# Nanobody substitutions against a MazG domain

The target is the NTP pyrophosphohydrolase MazG putative catalytic core domain-containing protein from Eubacteriales.

Target sequence: MELVQVYDQYKNINKTLEAFLEKYIETEETMSAQSLQEIFQDTQGGIEKLLNDAAEVQVDCEHENDLKDLKYLMTDTLFLLMDLSNFCAHNEMGRCKMRAINYLGKRKRVEVFGQ

Starting nanobody, numbered sequentially along the chain: EVQLVESGGGVVQPGGSLRLSCAASGFSLMLRTMYWYRQAAGIERELIARIRSNGTINYVDSVKGRFTISRDNSENTMYLQMNSLRAEDTGLYYCAKKEPVYDKTDDNLIWGQGTLVTVSS

Predicted starting complex, target first:
């Protein structure tokens, strides 16, 4: 598996997730906690698979930091999804929204920096 | 762009077998929950099988033991092996994936065009 392929798959999943979260935080809650939890758990499973794929990626030394940074971003997304799933499972919807707001804010700062 | 293309449908006698394919593009099929639905004439589409991103598989009772869902990562394709086919299995078969878009309906599925399965004596 190539580094660029794992990166492209992660970028696609995270872009979709961020668009979902942006709508979620700006809209009155109309989707059930169970439906939200199912989406977060499905996305979590995908990120877990990508992290497993990334563990098998071999890169030359000039790309070792890129692989490390990608794994960091994927792990950060994984922790978000675990938190969101847990909050939905316990009907802690205010914490769920706040966690999503904080993630989006952090990712906006990272994208500006990484340009 | 996300696309799903079903194939492998056809005409088969009762008790026969068919294998349907669902080729995915624009996303990795292994990273998302995937569904098989079918639609008989005059009724709504019904869910018949699901494979979650973590590999967990569920079937409705009417197909359990006769149908098997599987995936091939190298071809980005999902399969439905259908054995012991019955007349009531006749219909248009769709694969689907949930598009995670927040909306009021809680149901954002992307569908393929479908593949026709006819079980006739």
């Amino acid at each position: 598996m190539e580094l660029v392929q794992v990166y492209d798959q992660y970028k696609n999943i995270n872009k979709t997730l961020e668009a979902f979260l942006e709508k979620y935080i700006e809209t009155e809650e109309t989707m059930s906690a169970q439906s939200l939890q199912e989406i977060f758990q499905d996305t979590q499973g995908g990120i877990e698979k990508l992290l497993n794929d990334a563990a098998e990626v071999q890169v030359d030394c000039e790309h070792e930091n890129d692989l490390k940074d990608l794994k960091y971003l994927m792990t950060d997304t994984l922790f978000l999804l675990m938190d969101l799933s847990n909050f939905c499972a316990h009907n802690e919807m205010g914490r769920c929204k706040m966690r999503a707001i904080n993630y989006l804010g952090k990712r906006k700062r990272v994208e500006v920096f990484g340009q | 762009e996300v696309q799903l293309v079903e194939s492998g449908g056809g005409v088969v006698q009762p008790g026969g077998s068919l294998r349907l394919s669902c080729a995915a593009s624009g996303f990795s099929l292994m990273l998302r929950t995937m569904y098989w639905y079918r639609q008989a004439a005059g009724i709504e589409r019904e869910l018949i099988a699901r494979i979650r991103s973590n590999g967990t598989i569920n079937y409705v009772d009417s197909v359990k033991g006769r149908f098997t869902i599987s995936r091939d990562n190298s071809e980005n394709t999902m399969y439905l092996q259908m054995n012991s086919l019955r007349a009531e299995d006749t219909g248009l078969y769709y694969c689907a994936k949930k598009e995670p878009v927040y909306d009021k309906t809680d149901d954002n599925l992307i569908w393929g065009q479908g593949t026709l399965v006819t079980v006739s004596s």

All structures and binding effects here are computed, and none has been measured.

## 1. S53I and K98R

In the binder's CDR2, S53 hydrogen-bonds to target D42 and lies against G45, while K98 in CDR3 has no steady partner. What happens with isoleucine at 53 and arginine at 98?

Prediction: The variant ranks far worse, with no reliable binding pose, so the start remains the working design. Isoleucine lacks serine's hydroxyl and may crowd the target helix, but the effects of the two substitutions cannot be separated.

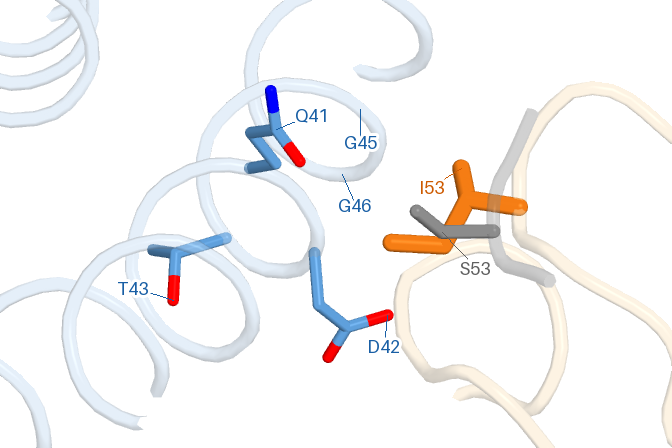
S53I overlaid near target D42 and G45, with the old side chain gray, the new one orange and target residues blue. Here and below, any dashes link polar atoms that lie close in one sampled model; the text goes by what most predictions agree on, which may be fewer bonds.

## 2. L31H and T33N

In CDR1, binder L31 nestles among target Q9, G46, K49 and L50, and binder T33 hydrogen-bonds to target D42. How do histidine and asparagine compare?

Prediction: Binding is much less likely, by the model, which cannot place the nanobody with confidence. Polar histidine may suit leucine's niche poorly, though asparagine could also contribute. Neither is kept.

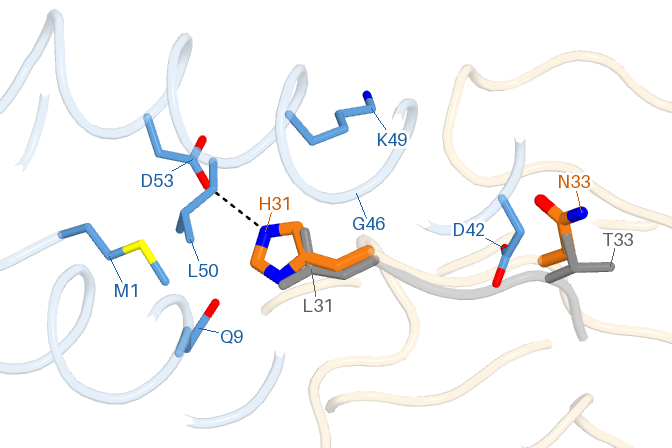
L31H and T33N with target Q9, D42, K49 and L50.

## 3. K104R

Binder K104, in CDR3, only grazes target loop residue T30. What does arginine do here?

Prediction: Predicted affinity decreases sharply, and no dependable pose emerges. The charge is unchanged and the old contact is marginal, so the contacts do not explain this result. Lysine stays.

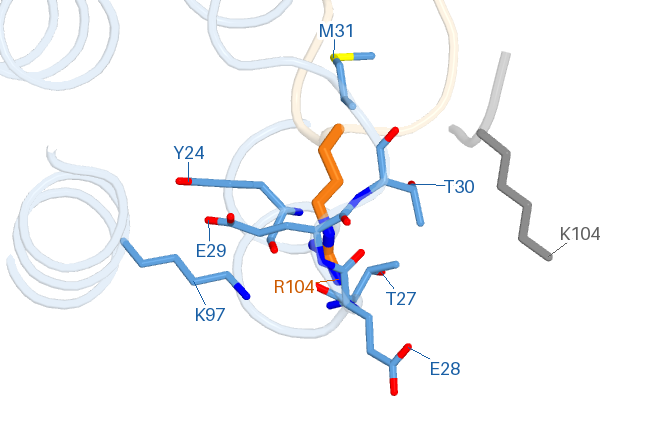
K104R overlaid beside target E29, T30 and M31.

## 4. T33F

Binder T33 hydrogen-bonds to target D42 through both its backbone and its hydroxyl. What follows when it becomes phenylalanine?

Prediction: This variant is expected to be a much stronger binder and becomes the working design. F33 keeps the backbone bond and rests against target Q41 and D42. Binder K98 gains a salt bridge to target E38, while binder R32 and S53 lose their hydrogen bonds to target T43 and D42, respectively. Ring packing and the new charge pair probably outweigh those losses.

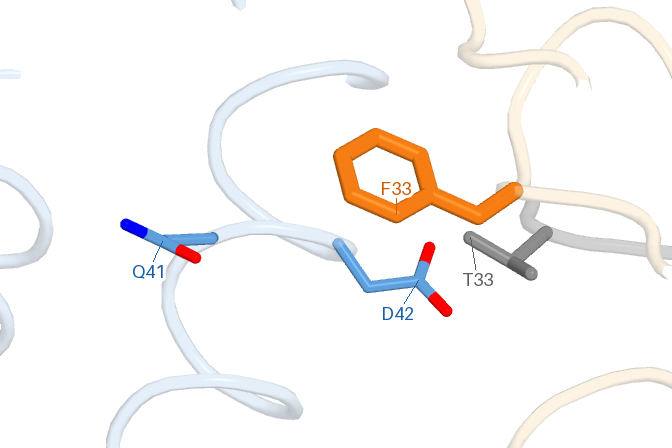
T33F beside target Q41 and D42.

## 5. L31Y

Binder L31 now sits among target Q9, I13, K49 and L50. How does tyrosine fare in its place?

Prediction: It ranks far worse, and L31 is retained. The model finds no convincing pose, perhaps because a larger, hydroxyl-tipped ring fits badly into this partly hydrophobic niche between helices.

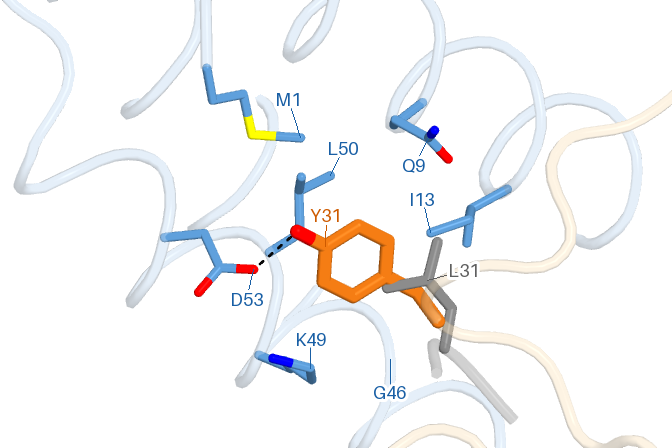
L31Y among target Q9, I13, K49 and L50.

## 6. K104P

Binder K104 has no lasting target contact in the working design. What is the effect of proline?

Prediction: The variant is far less likely to bind, by the model, and is set aside. Its placement is uncertain, and no lost contact explains why. Proline restricts the backbone, which may strain CDR3 with its present neighbors.

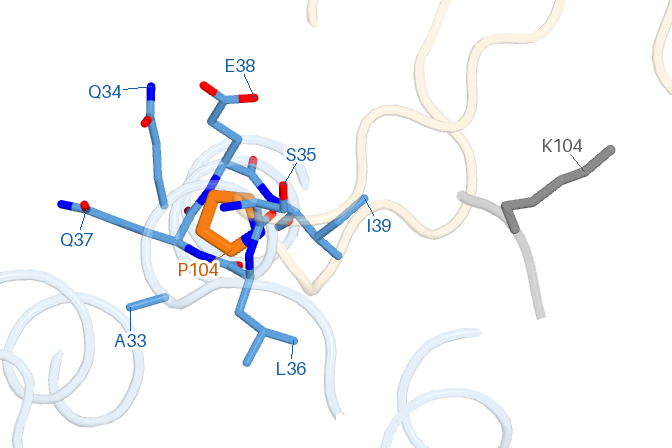
K104P overlaid near target S35, L36 and E38.

## 7. F33S

Binder F33 covers target Q41 and D42, with its backbone hydrogen-bonded to D42. What changes with serine?

Prediction: Predicted affinity decreases, so F33 stays. Serine keeps the backbone bond and adds a side-chain bond to target D42, and binder R32 and S53 regain hydrogen bonds. However, the salt bridges from binder R32 to target D42 and binder K98 to target E38 disappear. Extra hydrogen bonds apparently cannot replace those charge pairs and the ring.

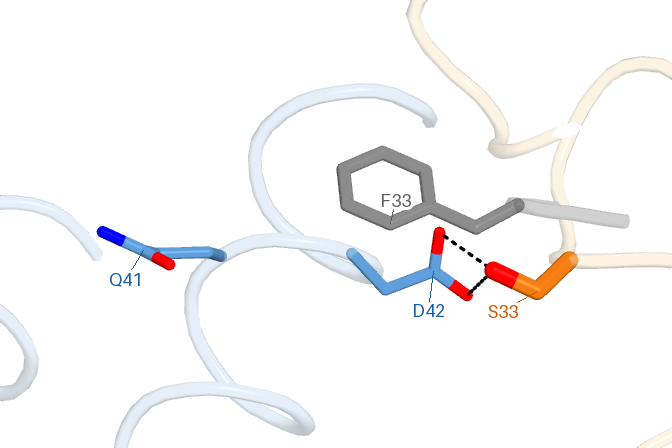
F33S next to target Q41 and D42.

## 8. K104P and D106G

In CDR3, binder K104 lacks a steady partner, while binder D106 touches target S35 and hydrogen-bonds to it through the backbone. What do proline and glycine do together?

Prediction: The pair ranks better and joins the working design. P104 settles against target loop residues E29, T30 and M31, while G106 makes no steady contact. Since proline alone ranks far worse in variant 6, D106G changes its effect, possibly by giving CDR3 the flexibility to bring the proline ring to the target.

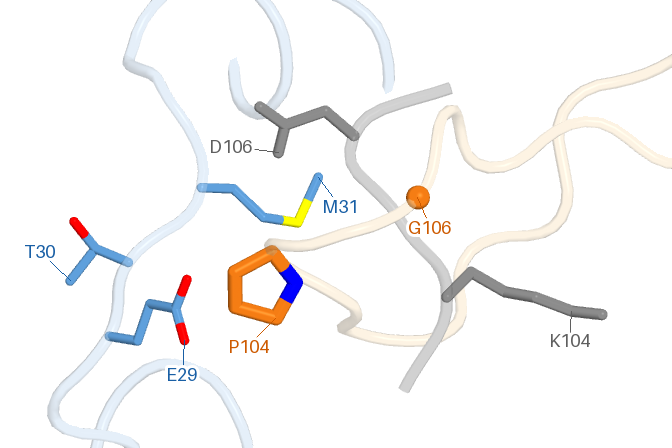
K104P and D106G overlaid near target E29, T30 and M31.

## 9. L31W and D103Y

Binder L31 contacts target Q9, G46, K49 and L50, and D103 in CDR3 brushes target M31. How does the design respond to aromatics at both positions?

Prediction: A much weaker binder is expected, with no trustworthy pose, and both substitutions are dropped. Tryptophan may overfill leucine's niche, in line with the tyrosine result there, although D103Y could share responsibility.

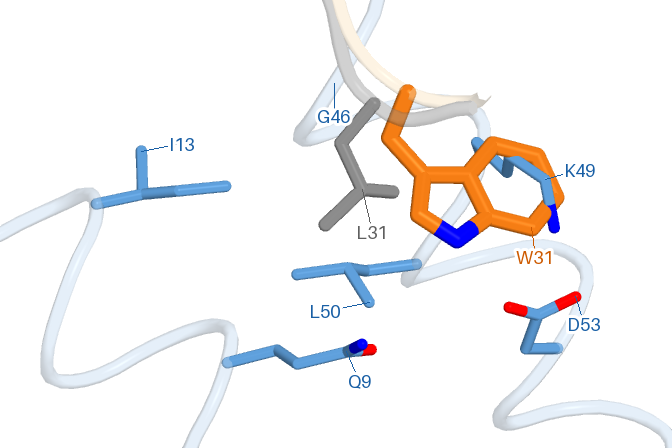
L31W overlaid among target Q9, I13, K49 and L50.

## 10. Y102F

Binder Y102, in CDR3, lies among target F20, K23, Y24, T27, T30, M31 and L36, and hydrogen-bonds to the M31 backbone. What happens without its hydroxyl?

Prediction: Predicted affinity decreases greatly, and tyrosine is kept. The pose shifts, putting F102 against target Y72, L73, D76, K106 and V110, and binder P104 loses target M31. The hydroxyl's bond probably helps hold CDR3 at the original site.

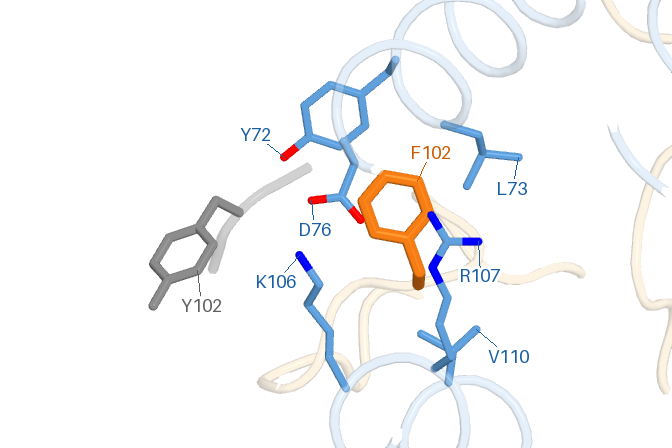
Y102F overlaid near target Y72, L73, D76, K106 and V110.

## 11. F33E and N108M

Binder F33 rests on target Q41 and D42, while N108 in CDR3 only skims target M31 and I39. What do glutamate and methionine bring?

Prediction: The variant ranks far worse, cannot be placed reliably and is discarded. Glutamate removes the ring and puts a negative charge beside target D42, a plausible source of repulsion. The role of N108M is unresolved.

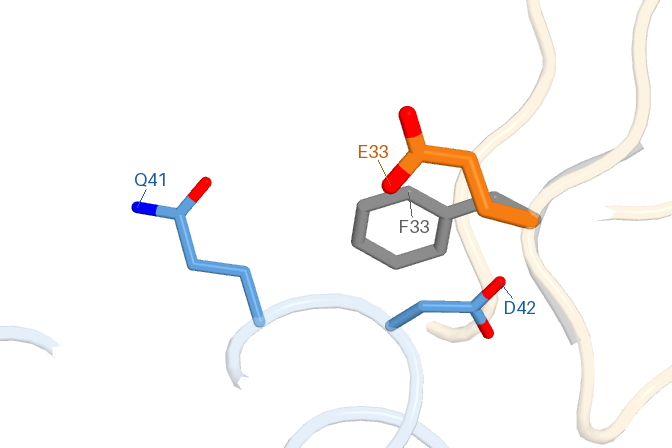
F33E overlaid beside target Q41 and D42.

## 12. F33G

Binder F33 meets target Q41 and D42 with its ring, and bonds to D42 with its backbone. How does glycine compare?

Prediction: By the model, binding becomes far less likely, so F33 remains. No clear pose is found. Glycine offers no side chain for packing and may also loosen the backbone that bonds to target D42.

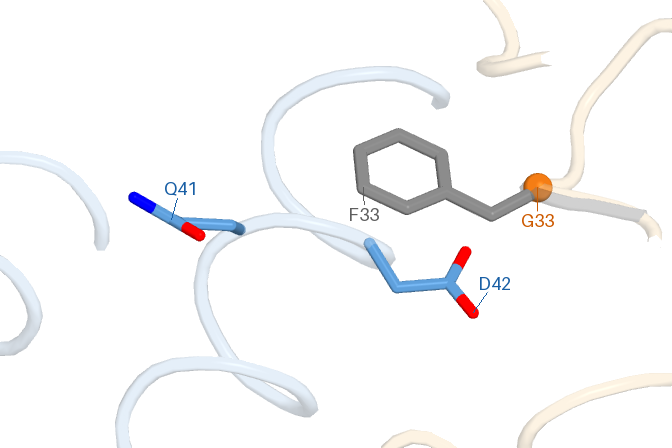
F33G overlaid next to target Q41 and D42.

## 13. R32Y and F33M

In CDR1, binder R32 forms a salt bridge with target D42, and binder F33 covers target Q41 and D42. What results from tyrosine and methionine?

Prediction: This is expected to be a far weaker binder, and the working design stands. Y32 only grazes target I13 and D42. M33 keeps its contact and backbone bond with D42 but misses Q41, while binder L31 gains target I13. Losing the salt bridge, the F33 ring or both may explain the decline.

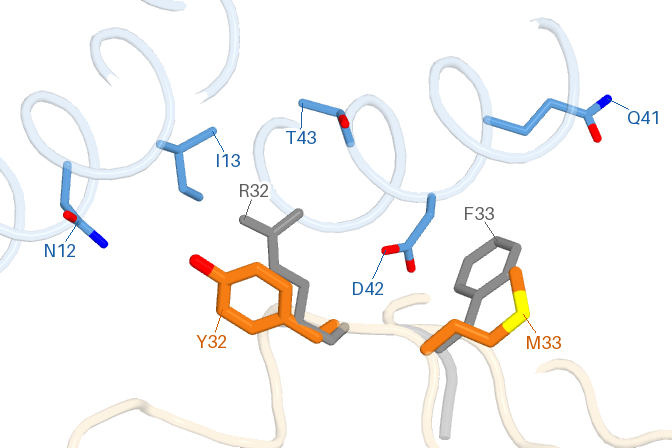
R32Y and F33M with target I13, Q41 and D42.

## 14. S53Y and Y102F

Binder S53 touches target G45, and binder Y102 sits by target F20, K23 and Y24, bonded to the M31 backbone. What if 53 becomes tyrosine and 102 phenylalanine?

Prediction: The combination ranks far worse and is not adopted. Y53 reaches target Q41 as well as G45. F102 stays at the original site but loses target L36 and the hydrogen bond. Binder L31 also loses target Q9, and binder P104 loses target M31. Variant 10 suggests the missing hydroxyl matters, leaving the effect of S53Y uncertain.

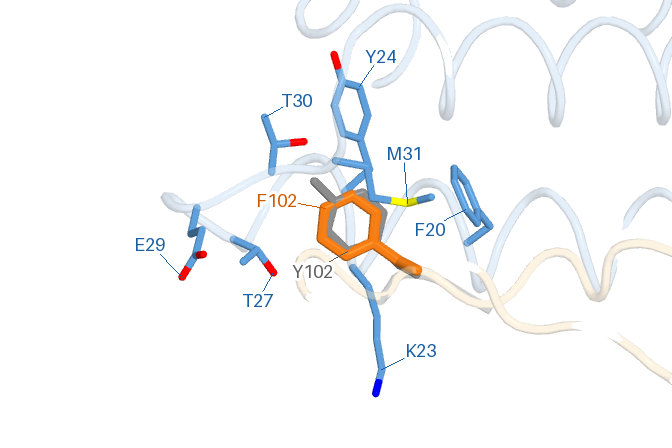
Y102F among target F20, K23, Y24 and M31.

## 15. M30D and F33A

In CDR1, binder M30 leans on target K49, and binder F33 on target Q41 and D42. How do aspartate and alanine perform?

Prediction: Predicted affinity decreases, and neither is carried forward. D30 forms a salt bridge with target K49, while A33 keeps only the backbone bond to target D42. Binder S28 and R32 gain hydrogen bonds to target Q9 and T43, respectively. These polar gains seem insufficient to replace the lost packing.

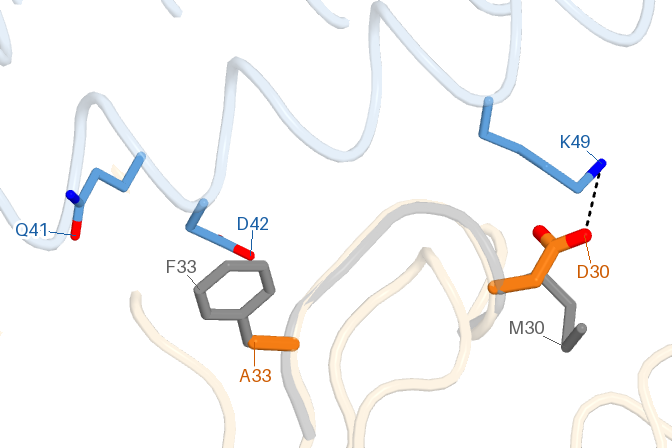
M30D and F33A with target Q41, D42 and K49.

## 16. K98R and E99D

In CDR3, binder K98 forms a salt bridge with target E38 and contacts I39, which binder E99 only just reaches. What comes of two substitutions that preserve charge?

Prediction: Predicted affinity increases, and both enter the working design. R98 keeps the salt bridge and lies along target E38, I39 and D42, while D99 remains peripheral. Binder L31 gains target I13, and binder N108 gains target M31. Arginine's broad charged group may suit this acidic helix, although neither substitution is tested alone.

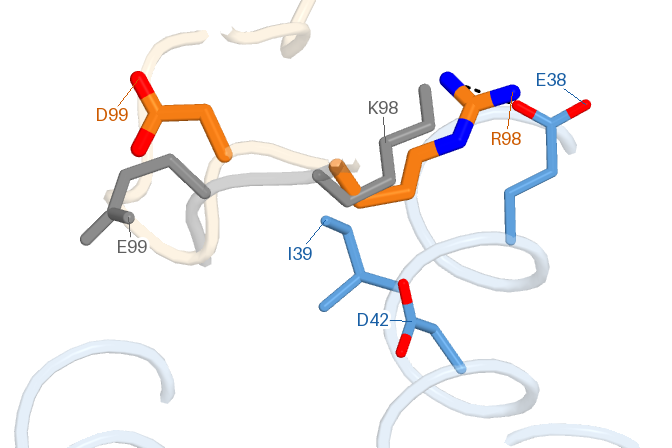
K98R and E99D beside target E38, I39 and D42.

## 17. M30Q and P104R

Binder M30 touches target K49, and binder P104 fits against target E29, T30 and M31. Where do glutamine and arginine leave the design?

Prediction: It ranks far worse, so M30 and P104 stay. The pose shifts, with Q30 scarcely reaching target K49 and R104 contacting target T27 instead. The loss of proline's compact fit may matter, as may the loss of methionine's packing.

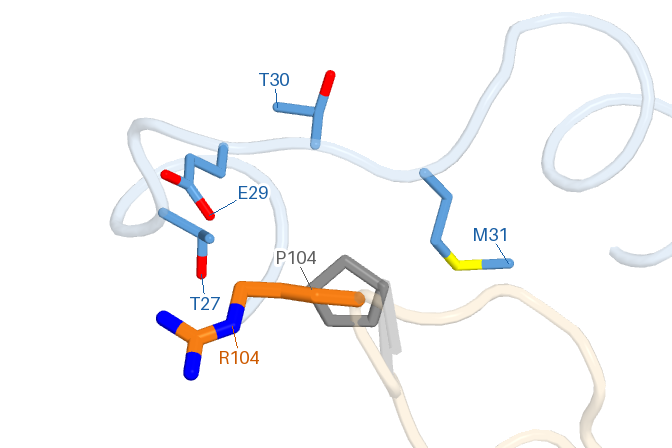
P104R near target T27, E29, T30 and M31.

## 18. F33S and P104K

Binder F33 lies on target Q41 and D42, and binder P104 on the target loop from E29 to M31. What happens with serine and lysine?

Prediction: The model makes this variant much less likely to bind, and it is not kept. S33 hydrogen-bonds to target D42 and K104 forms a salt bridge with target E29, while binder N108 loses target M31. The drop exceeds that for F33S alone in an earlier design, suggesting that removing proline adds a cost.

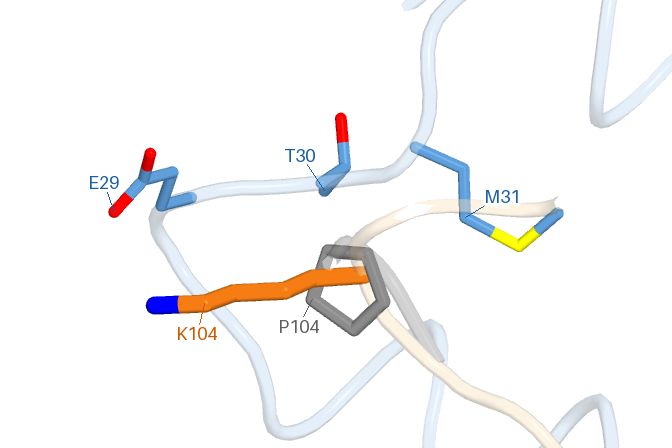
P104K beside target E29, T30 and M31.

## What the predictions favor

The best design is variant 16, which carries T33F, K98R, E99D, K104P and D106G and ranks far better than the start.

Final sequence: EVQLVESGGGVVQPGGSLRLSCAASGFSLMLRFMYWYRQAAGIERELIARIRSNGTINYVDSVKGRFTISRDNSENTMYLQMNSLRAEDTGLYYCAKRDPVYDPTGDNLIWGQGTLVTVSS

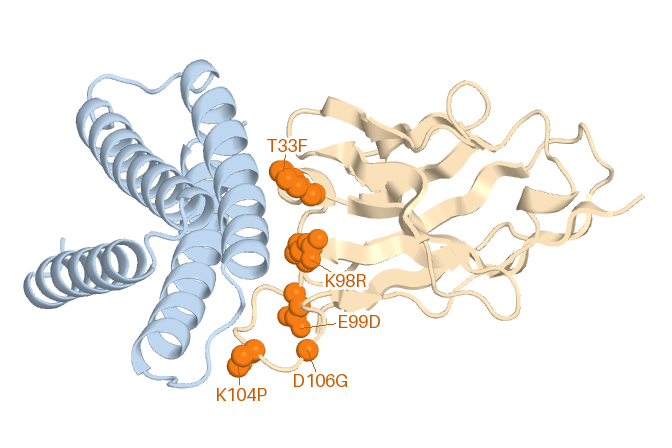
The final complex, with the target pale blue, the binder pale orange and side chains that differ from the start as orange spheres.

Along the target's helices, the predictions favor leucine at binder position 31, among target Q9, I13, K49 and L50, and phenylalanine at binder position 33, over target Q41 and D42 with its backbone bond intact. Binder position 98 suits a positive side chain facing target E38, with R98 alongside D99 ranking best. Binder M30, S53 and P100 add contacts with target K49, G45 and T16, respectively.

At the target's loop, the predictions favor binder Y102, whose ring meets target F20, K23 and Y24 and whose hydroxyl bonds to the backbone of E29 and M31. Binder P104 fits against the same loop, but is favored only when accompanied by G106.

The predictions argue against aromatic rings at binder position 31, small or acidic residues at 33, and removal of the Y102 hydroxyl. In these variants, giving up close packing for extra hydrogen bonds or salt bridges repeatedly lowers predicted affinity.